# Mutating a minibinder against a NADAR family protein

This site on a NADAR family protein poses a mixed chemical problem. Its helices present a strongly basic surface interspersed with greasy side chains, and the neighboring loops add aromatic rings. A binder has to accommodate the charges while covering the nonpolar surface between them. All binding effects and structures described here were computed, and none was measured.

Target sequence: MLSKINSFQGEYRFLSNFWLVPIVFEGITFPSVEHAYQAAKTLEIGWRHRIASLQSPGKAKRVGRLSELREDWEDVKLDIMEQLVLSKFSLNNGLRFKLLETGGAELIEGNNWGDTYWGEHKGVGKNHLGKILMKVRYELRNG

Starting 78-residue minibinder: DLRRIVREALELFFAGGENLQDEDYQNLAAGRSEYFQPTFLEAMKLKLANYPGFSEEIVREVFADYFANEALPAARRQ

Co-folded model of the target and the binder:
Amino acid sequence: MLSKINSFQGEYRFLSNFWLVPIVFEGITFPSVEHAYQAAKTLEIGWRHRIASLQSPGKAKRVGRLSELREDWEDVKLDIMEQLVLSKFSLNNGLRFKLLETGGAELIEGNNWGDTYWGEHKGVGKNHLGKILMKVRYELRNG
Amino acid sequence: DLRRIVREALELFFAGGENLQDEDYQNLAAGRSEYFQPTFLEAMKLKLANYPGFSEEIVREVFADYFANEALPAARRQ
């Protein structure tokens, strides 16, 4: 067992928000955590459904950049991401098992696209996604 | 002005780097920008539904001009 997983590729791709798995958020089913997260940026229901209909998380991310941001986005985005990640792993037994198999390994979303809030780029970042994943892993093991 | 609004939206749409294993990123890196036109056009139709003088043709023209003049290897950026 590795002491650190810092690339969500290969056998660890399931840790990525781009993993295709149905996610229900506020009454809409999205194809991935990324779709749901990007849709959550706005309160406009039509825009949320448009994002839910996109074929890929990459398109969801791009369309999400055009969203009319809700006023409280910076206040809620961390809690929303945690809610979505918890839903992904608590409601899908295969994914739950794979997350628990990471044991006590440190989880870091290493990336080459410069995200230092959710992950790390060139060893720098707050790694909030990794922290959420480890928190959810702990909760699912103990609860 | 519709053309300016659309051009600014394109800059946001293609901003930043993406997950390298994302098919959309791979198409962008390969210069297949037309792969994204339907997605962008539908987003603009929804976003600008009430804009006086909205034109799908203008959106398509600005999209094509953006890639022809920018010559973007856009997905290589940090």
């Amino acid at each position: 067992m590795l002491s650190k997983i810092n690339s969500f590729q290969g056998e660890y791709r399931f840790l990525s928000n781009f993993w295709l798995v149905p996610i229900v958020f506020e009454g809409i089913t999205f194809p991935s955590v990324e779709h749901a997260y990007q849709a959550a940026k706005t309160l406009e229901i039509g825009w949320r459904h448009r994002i839910a209909s996109l074929q890929s998380p990459g398109k969801a991310k791009r369309v999400g950049r055009l969203s009319e941001l809700r006023e409280d986005w910076e206040d809620v985005k961390l809690d929303i991401m945690e809610q979505l990640v918890l839903s992904k792993f608590s409601l899908n037994n295969g994914l739950r098992f794979k997350l628990l198999e990471t044991g006590g390994a440190e989880l870091i979303e290493g990336n080459n696209w410069g995200d230092t809030y959710w992950g790390e780029h060139k060893g720098v970042g707050k790694n909030h996604l990794g922290k959420i994943l480890m928190k959810v892993r702990y909760e699912l093991r103990n609860g | 002005d519709l053309r300016r609004i659309v051009r600014e939206a394109l800059e946001l749409f293609f901003a930043g780097g993406e997950n390298l294993q994302d098919e959309d990123y791979q198409n962008l890196a390969a210069g297949r920008s037309e792969y994204f036109q339907p997605t962008f056009l539908e987003a603009m139709k929804l976003k600008l539904a009430n804009y006086p003088g909205f034109s799908e043709e203008i959106v398509r023209e600005v999209f094509a001009d953006y890639f022809a003049n920018e010559a973007l290897p856009a997905a290589r950026r940090q």

The binder approached the site mainly with helices 1 and 3, the start of helix 2 and the loop preceding it. Each variant was made from the best design so far, the parent, and compared with it. Mutations always refer to the binder.

1. L12Y, D22V, A43V and K47R together made predicted binding far weaker. In the parent, Leu12 lay against target Leu66, Asp22 formed a salt bridge with target Arg62, and Lys47 rested on target Trp47. The variant had no reliable placement. Lost charge pairing or added bulk could have been responsible, but the mutations could not be separated.

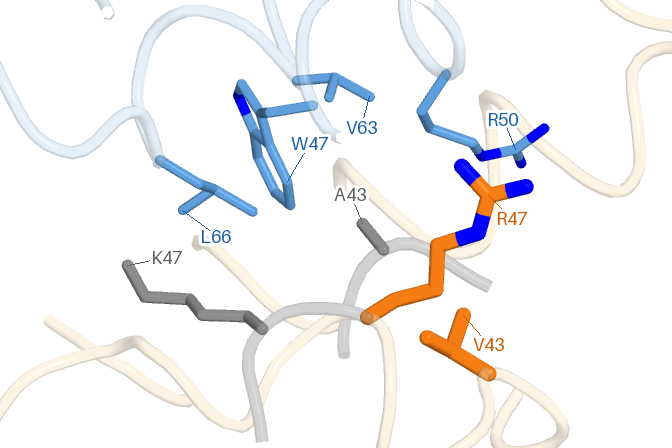
K47R and A43V on the parent's pose near target Trp47, Arg50, Val63 and Leu66, with old side chains gray, new ones orange and target residues blue. Dashes in these pictures mark polar contacts in a single prediction; some don't hold up in repeat predictions, and the text doesn't count them.

2. With F13L, L28I, T39I and A43P, predicted binding was much weaker and the binding mode uncertain. Binder Phe13 had covered target Arg62 and Val63, while Thr39 had met target Lys59. Removing the ring and putting a helix-breaking proline into helix 3 were both plausible causes.

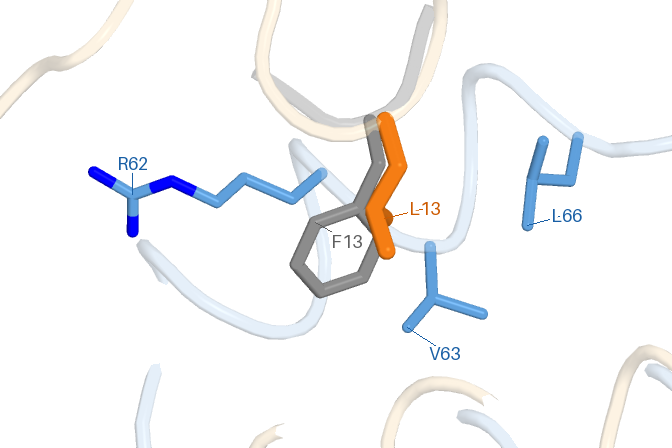
F13L beside target Arg62, Val63 and Leu66.

3. M44L alone sharply weakened predicted binding. Met44, in binder helix 3, had only grazed target Leu66, yet the leucine variant yielded no trustworthy complex. That marginal contact did not explain so large an effect.

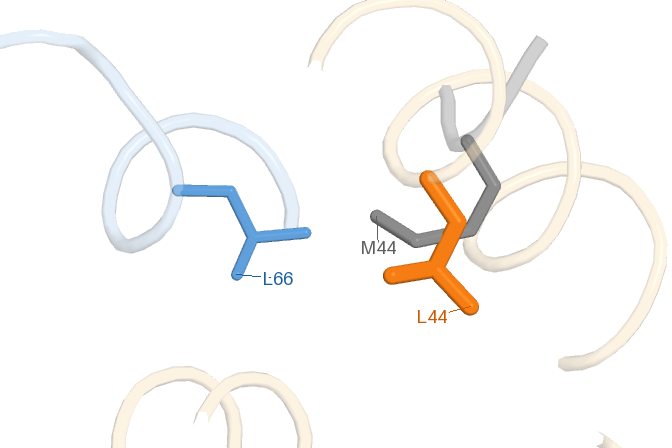
M44L near target Leu66.

4. A43L also gave far weaker predicted binding, with no dependable pose. The alanine on helix 3 had sat just within reach of target Trp47, Arg50, Val63 and Leu66. The space between them was probably too shallow for leucine.

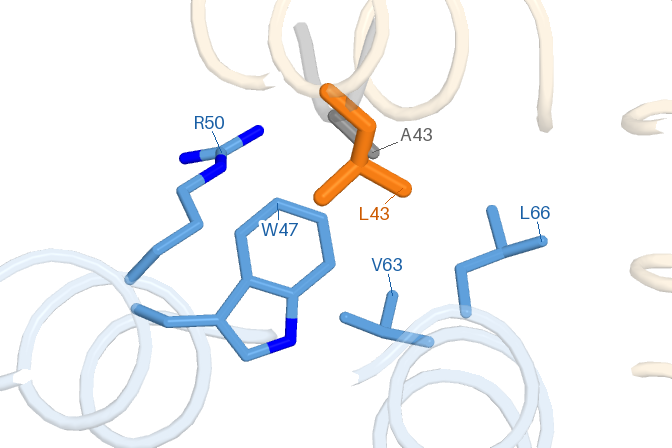
A43L among target Trp47, Arg50, Val63 and Leu66.

5. Combining E18D, T39M, E42T and L46V weakened predicted binding. Binder Asp18 paired with target Arg62 and Arg65, where glutamate had reached Lys61 and Arg65. Met39 added a contact with target Val63, and Thr42 stayed against target Arg50, but the shorter Val46 lost Arg50. Elsewhere, binder Phe13 gained contacts while Leu12 left target Leu66 and Asp24 lost its hydrogen bond to target Ser56. The losses apparently outweighed the gains, though no single mutation could be blamed.

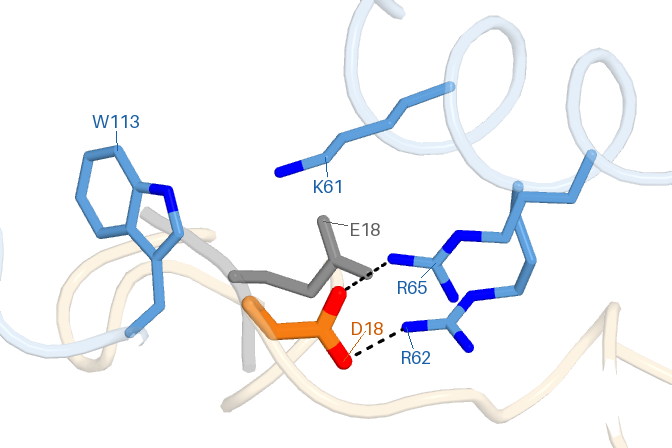
E18D with target Lys61, Arg62, Arg65 and Trp113.

6. L12F left predicted binding much weaker. Leucine on binder helix 1 had made an aliphatic contact with target Leu66, whereas the phenylalanine variant could not be positioned with confidence. Both residues are hydrophobic, so shape seemed to matter here.

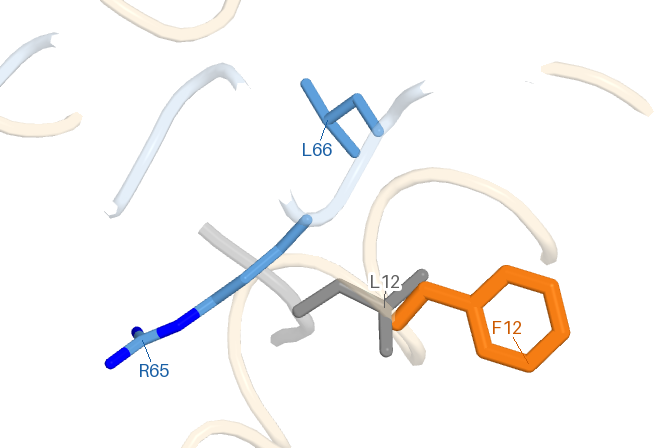
L12F beside target Arg65 and Leu66.

7. For L12A, F14E, D24S and L46I together, predicted binding fell steeply and no clear pose emerged. Binder Asp24 had hydrogen-bonded to target Ser56 and the Lys59 backbone, and paired with Arg62. Serine lacks the charge for that pairing, and Ala12 offers little surface to target Leu66, but neither effect was isolated.

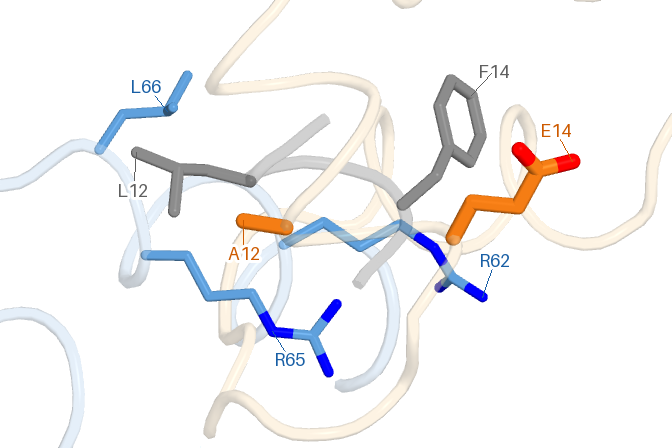
F14E and L12A on the parent's pose, near target Arg62, Arg65 and Leu66.

8. F14Y added only a hydroxyl, yet predicted binding was far weaker and the complex poorly defined. Phe14, on binder helix 1, had merely brushed target Arg62 and Arg65. Those contacts offered no clear explanation.

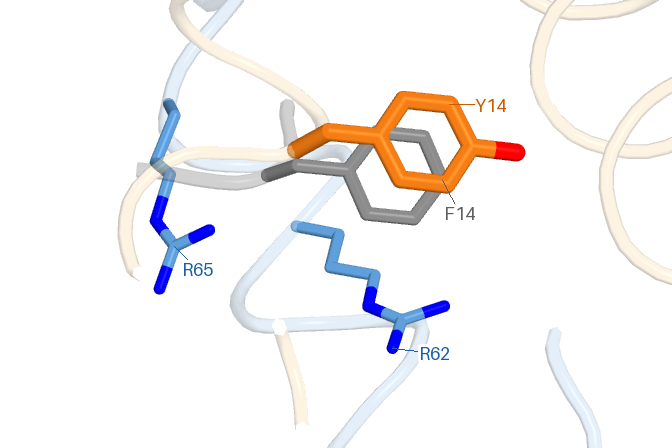
F14Y near target Arg62 and Arg65.

9. N19P left predicted binding essentially unchanged. Proline in this binder loop kept asparagine's contact with target Trp113 and also touched Phe18, while binder Phe13 gained a backbone hydrogen bond to target Arg62. The loop evidently tolerated a rigid residue, but the variant was not kept.

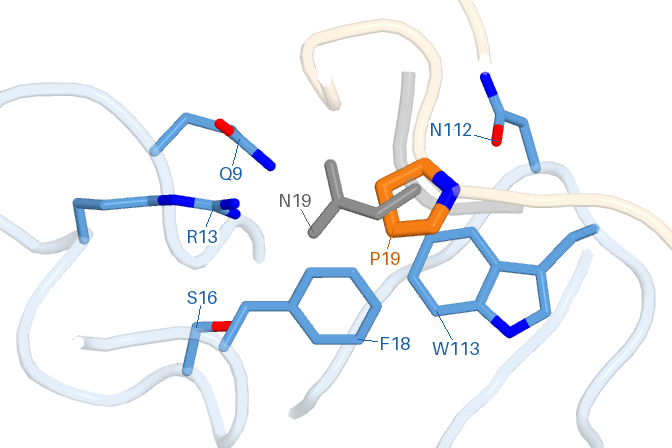
N19P with target Phe18, Trp113 and neighboring residues.

10. L46K made predicted binding much weaker, leaving no credible arrangement of the chains. Leu46, on binder helix 3, had lain across target Trp47 and Arg50. Lysine likely made a poorer partner for the indole while bringing positive charge next to the arginine.

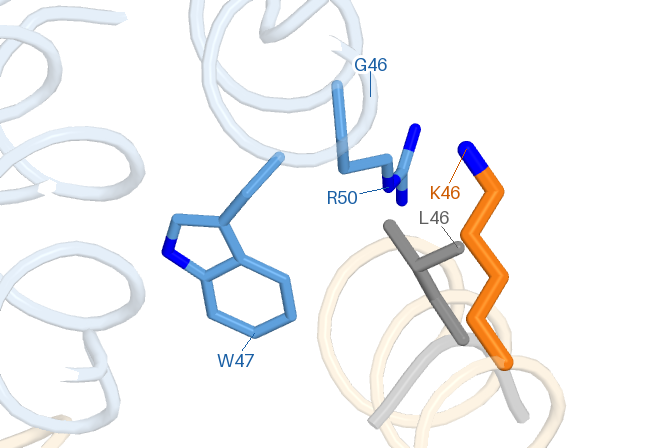
L46K on the parent's pose, beside target Gly46, Trp47 and Arg50.

11. Predicted binding with F14Q was far weaker, and the placement unreliable. As with tyrosine, the slight contacts of binder Phe14 with target Arg62 and Arg65 did not account for this. Both replacements were more polar, so the phenyl ring may have supported the binder's own structure.

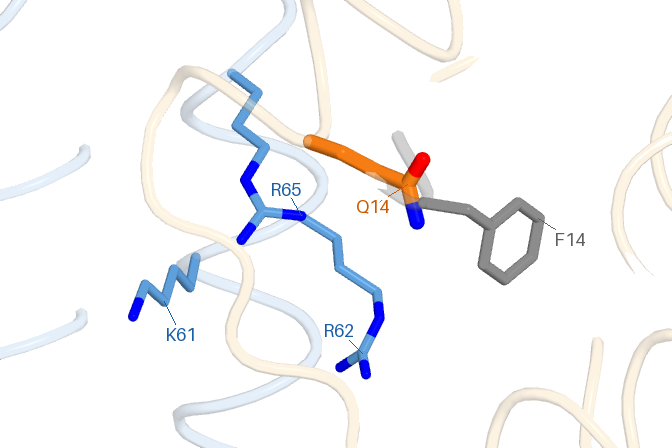
F14Q on the parent's pose, near target Lys61, Arg62 and Arg65.

12. A15D greatly weakened predicted binding and left the pose in doubt. Ala15, just past binder helix 1, had made a backbone hydrogen bond to target Arg65. An acid beside an arginine looks attractive, but aspartate may have disturbed the loop geometry behind that bond.

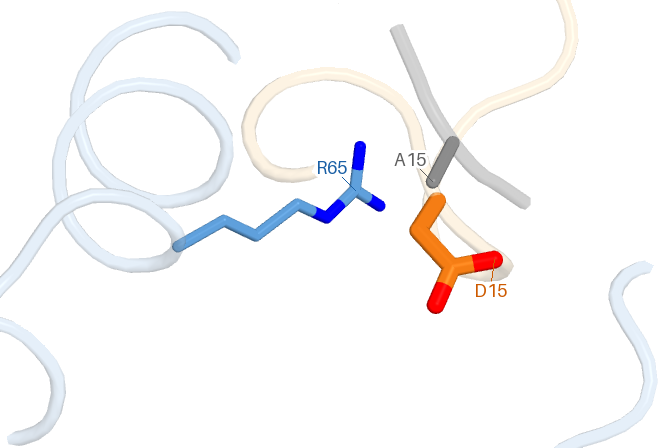
A15D on the parent's pose, next to target Arg65.

13. E18G produced far weaker predicted binding, without a convincing complex. Glu18 had reached from the binder loop to form salt bridges with target Lys61 and Arg65. Glycine removed the charge and probably loosened the loop, either of which could have been costly.

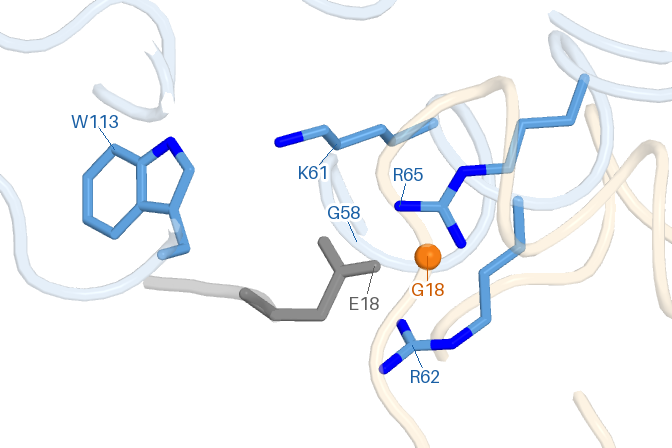
E18G on the parent's pose, near target Lys61, Arg62, Arg65 and Trp113.

14. N19Y strengthened predicted binding and became the parent. Like asparagine, tyrosine rested on target Trp113, and its ring may have suited the indole better. Binder Phe13 gained a backbone hydrogen bond to target Arg62 but lost contact with Val63, and binder Asp24 lost its bond to target Ser56.

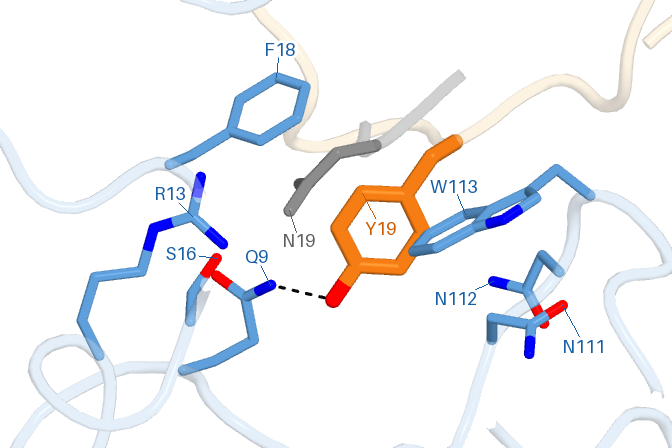
N19Y with target Phe18, Trp113 and neighboring residues.

15. M44L, now on the Tyr19 parent, again gave much weaker predicted binding and no settled pose. The binder's methionine had still made only glancing contact with target Leu66, so the cause remained obscure.

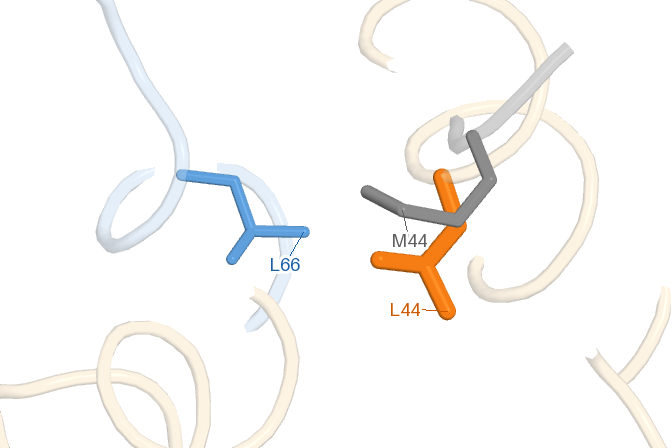
M44L on the parent's pose, near target Leu66.

16. With A68E, predicted binding was stronger, and the mutation was carried forward. Neither residue at this helix 4 position made a persistent target contact, although binder Tyr35 gained a backbone hydrogen bond with target Lys59. The effect was presumably indirect, perhaps through longer-range attraction to the basic site or a change in the binder's helices.

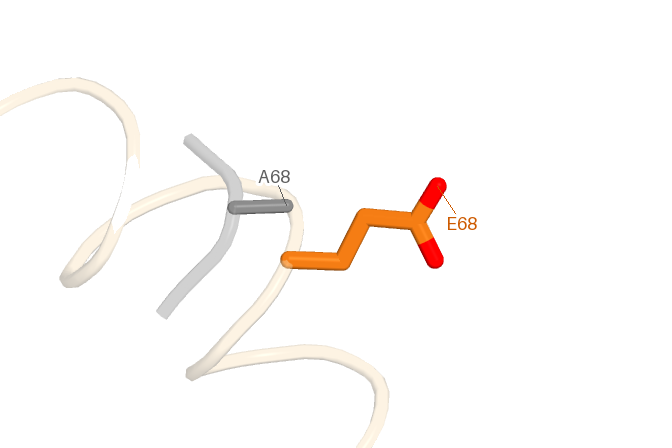
A68E, with no target residue close enough to be drawn.

17. Y19N, L20H, Q37L and M44L together gave stronger predicted binding and a new parent. In the outgoing parent, Tyr19 had also hydrogen-bonded to target Lys61, whereas the restored asparagine kept only Trp113. Binder His20, Leu37 and Leu44 made no lasting target contact. Elsewhere, binder Asp22 engaged target Arg13 and Phe18, and Ala43 settled against target Val63, while Tyr35 lost a hydrogen bond to target Ser56 and Glu42 left target Arg50. No one mutation could be credited, but the cost of M44L evidently depended on the surrounding sequence.

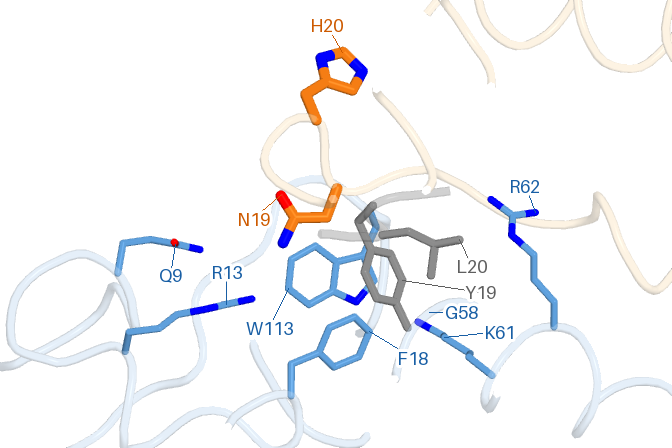
Y19N and L20H near target Arg13, Phe18, Lys61, Arg62 and Trp113.

18. A43G weakened predicted binding. The binder's alanine had nestled against target Trp47 and Val63, whereas glycine only skimmed the surface, and binder Leu12 lost target Leu66. Together with A43L, this suggested a space sized for a methyl group, although glycine may also have destabilized helix 3.

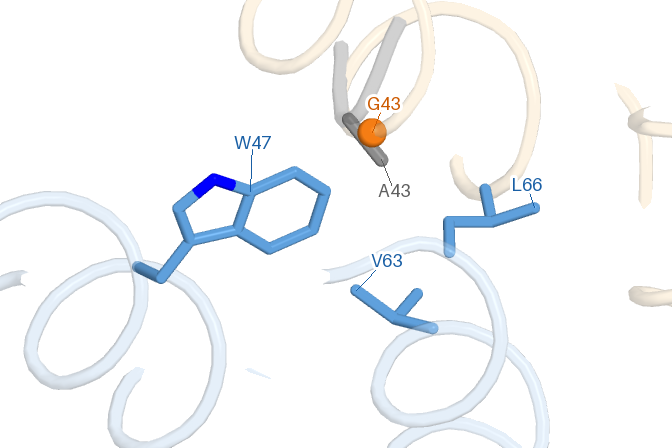
A43G beside target Trp47, Val63 and Leu66.

19. Under L12Q, F14R, N19M and L46M, predicted binding was far weaker. Binder Gln12 scarcely reached target Leu66, Met19 lost target Trp113, and Arg14 put positive charge near target Arg62 and Arg65. Met46 kept target Trp47 and Arg50 and added Gly46, but the salt bridge from binder Asp22 to target Arg13 disappeared, as did Tyr35's backbone bond with target Lys59. The individual contributions were unresolved.

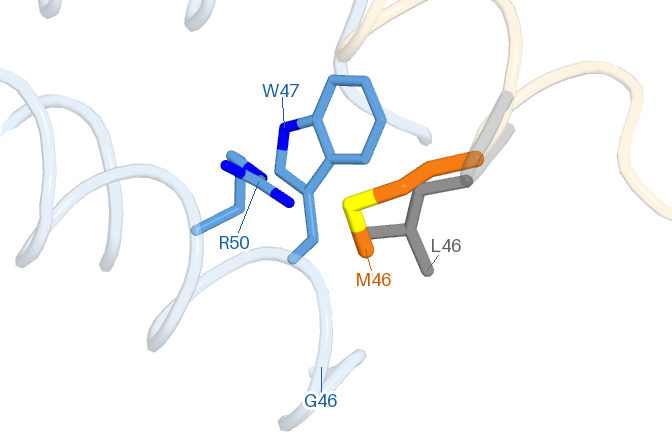
L46M against target Gly46, Trp47 and Arg50.

The best design was variant 17, which differed from the start by L20H, Q37L, M44L and A68E. Its predicted binding was far stronger than the starting design's and its interface was modelled with confidence, although none of these residues steadily touched the target.

Final sequence: DLRRIVREALELFFAGGENHQDEDYQNLAAGRSEYFLPTFLEALKLKLANYPGFSEEIVREVFADYFENEALPAARRQ

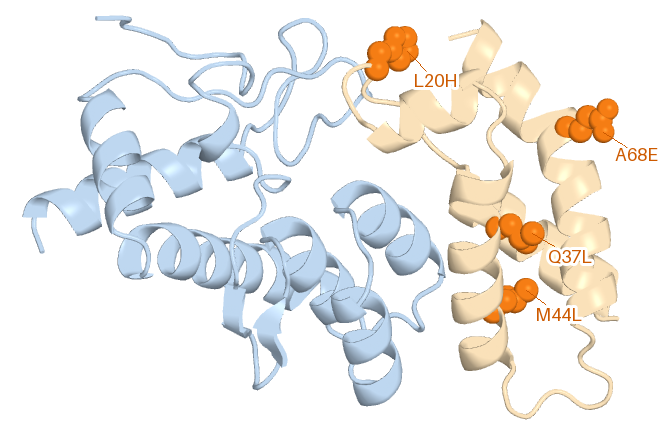
The final complex, with the target pale blue, the binder pale orange and side chains that differ from the start as orange spheres.

For this target, the predictions favored acidic residues facing the basic patch: binder Glu18 and Asp24 at target Arg62, and Asp22 at target Arg13. They favored closely fitted packing around it, with binder Leu12 and Phe40 on target Leu66, Phe13 and Phe36 on Arg62, Tyr35 and Thr39 on Lys59, Ala43 on Trp47 and Val63, and Leu46 and Lys47 on Trp47. Binder Phe13 and Ala15 anchored target Arg65 through backbone hydrogen bonds. Position 19 accepted asparagine, proline or tyrosine against target Trp113.

The predictions argued against phenylalanine at binder position 12, more polar residues at 14, aspartate at 15, glycine at 18, leucine or glycine at 43, and lysine at 46. They favored preserving the contact residues and exploring positions outside the interface, while judging each mutation in the sequence that carries it.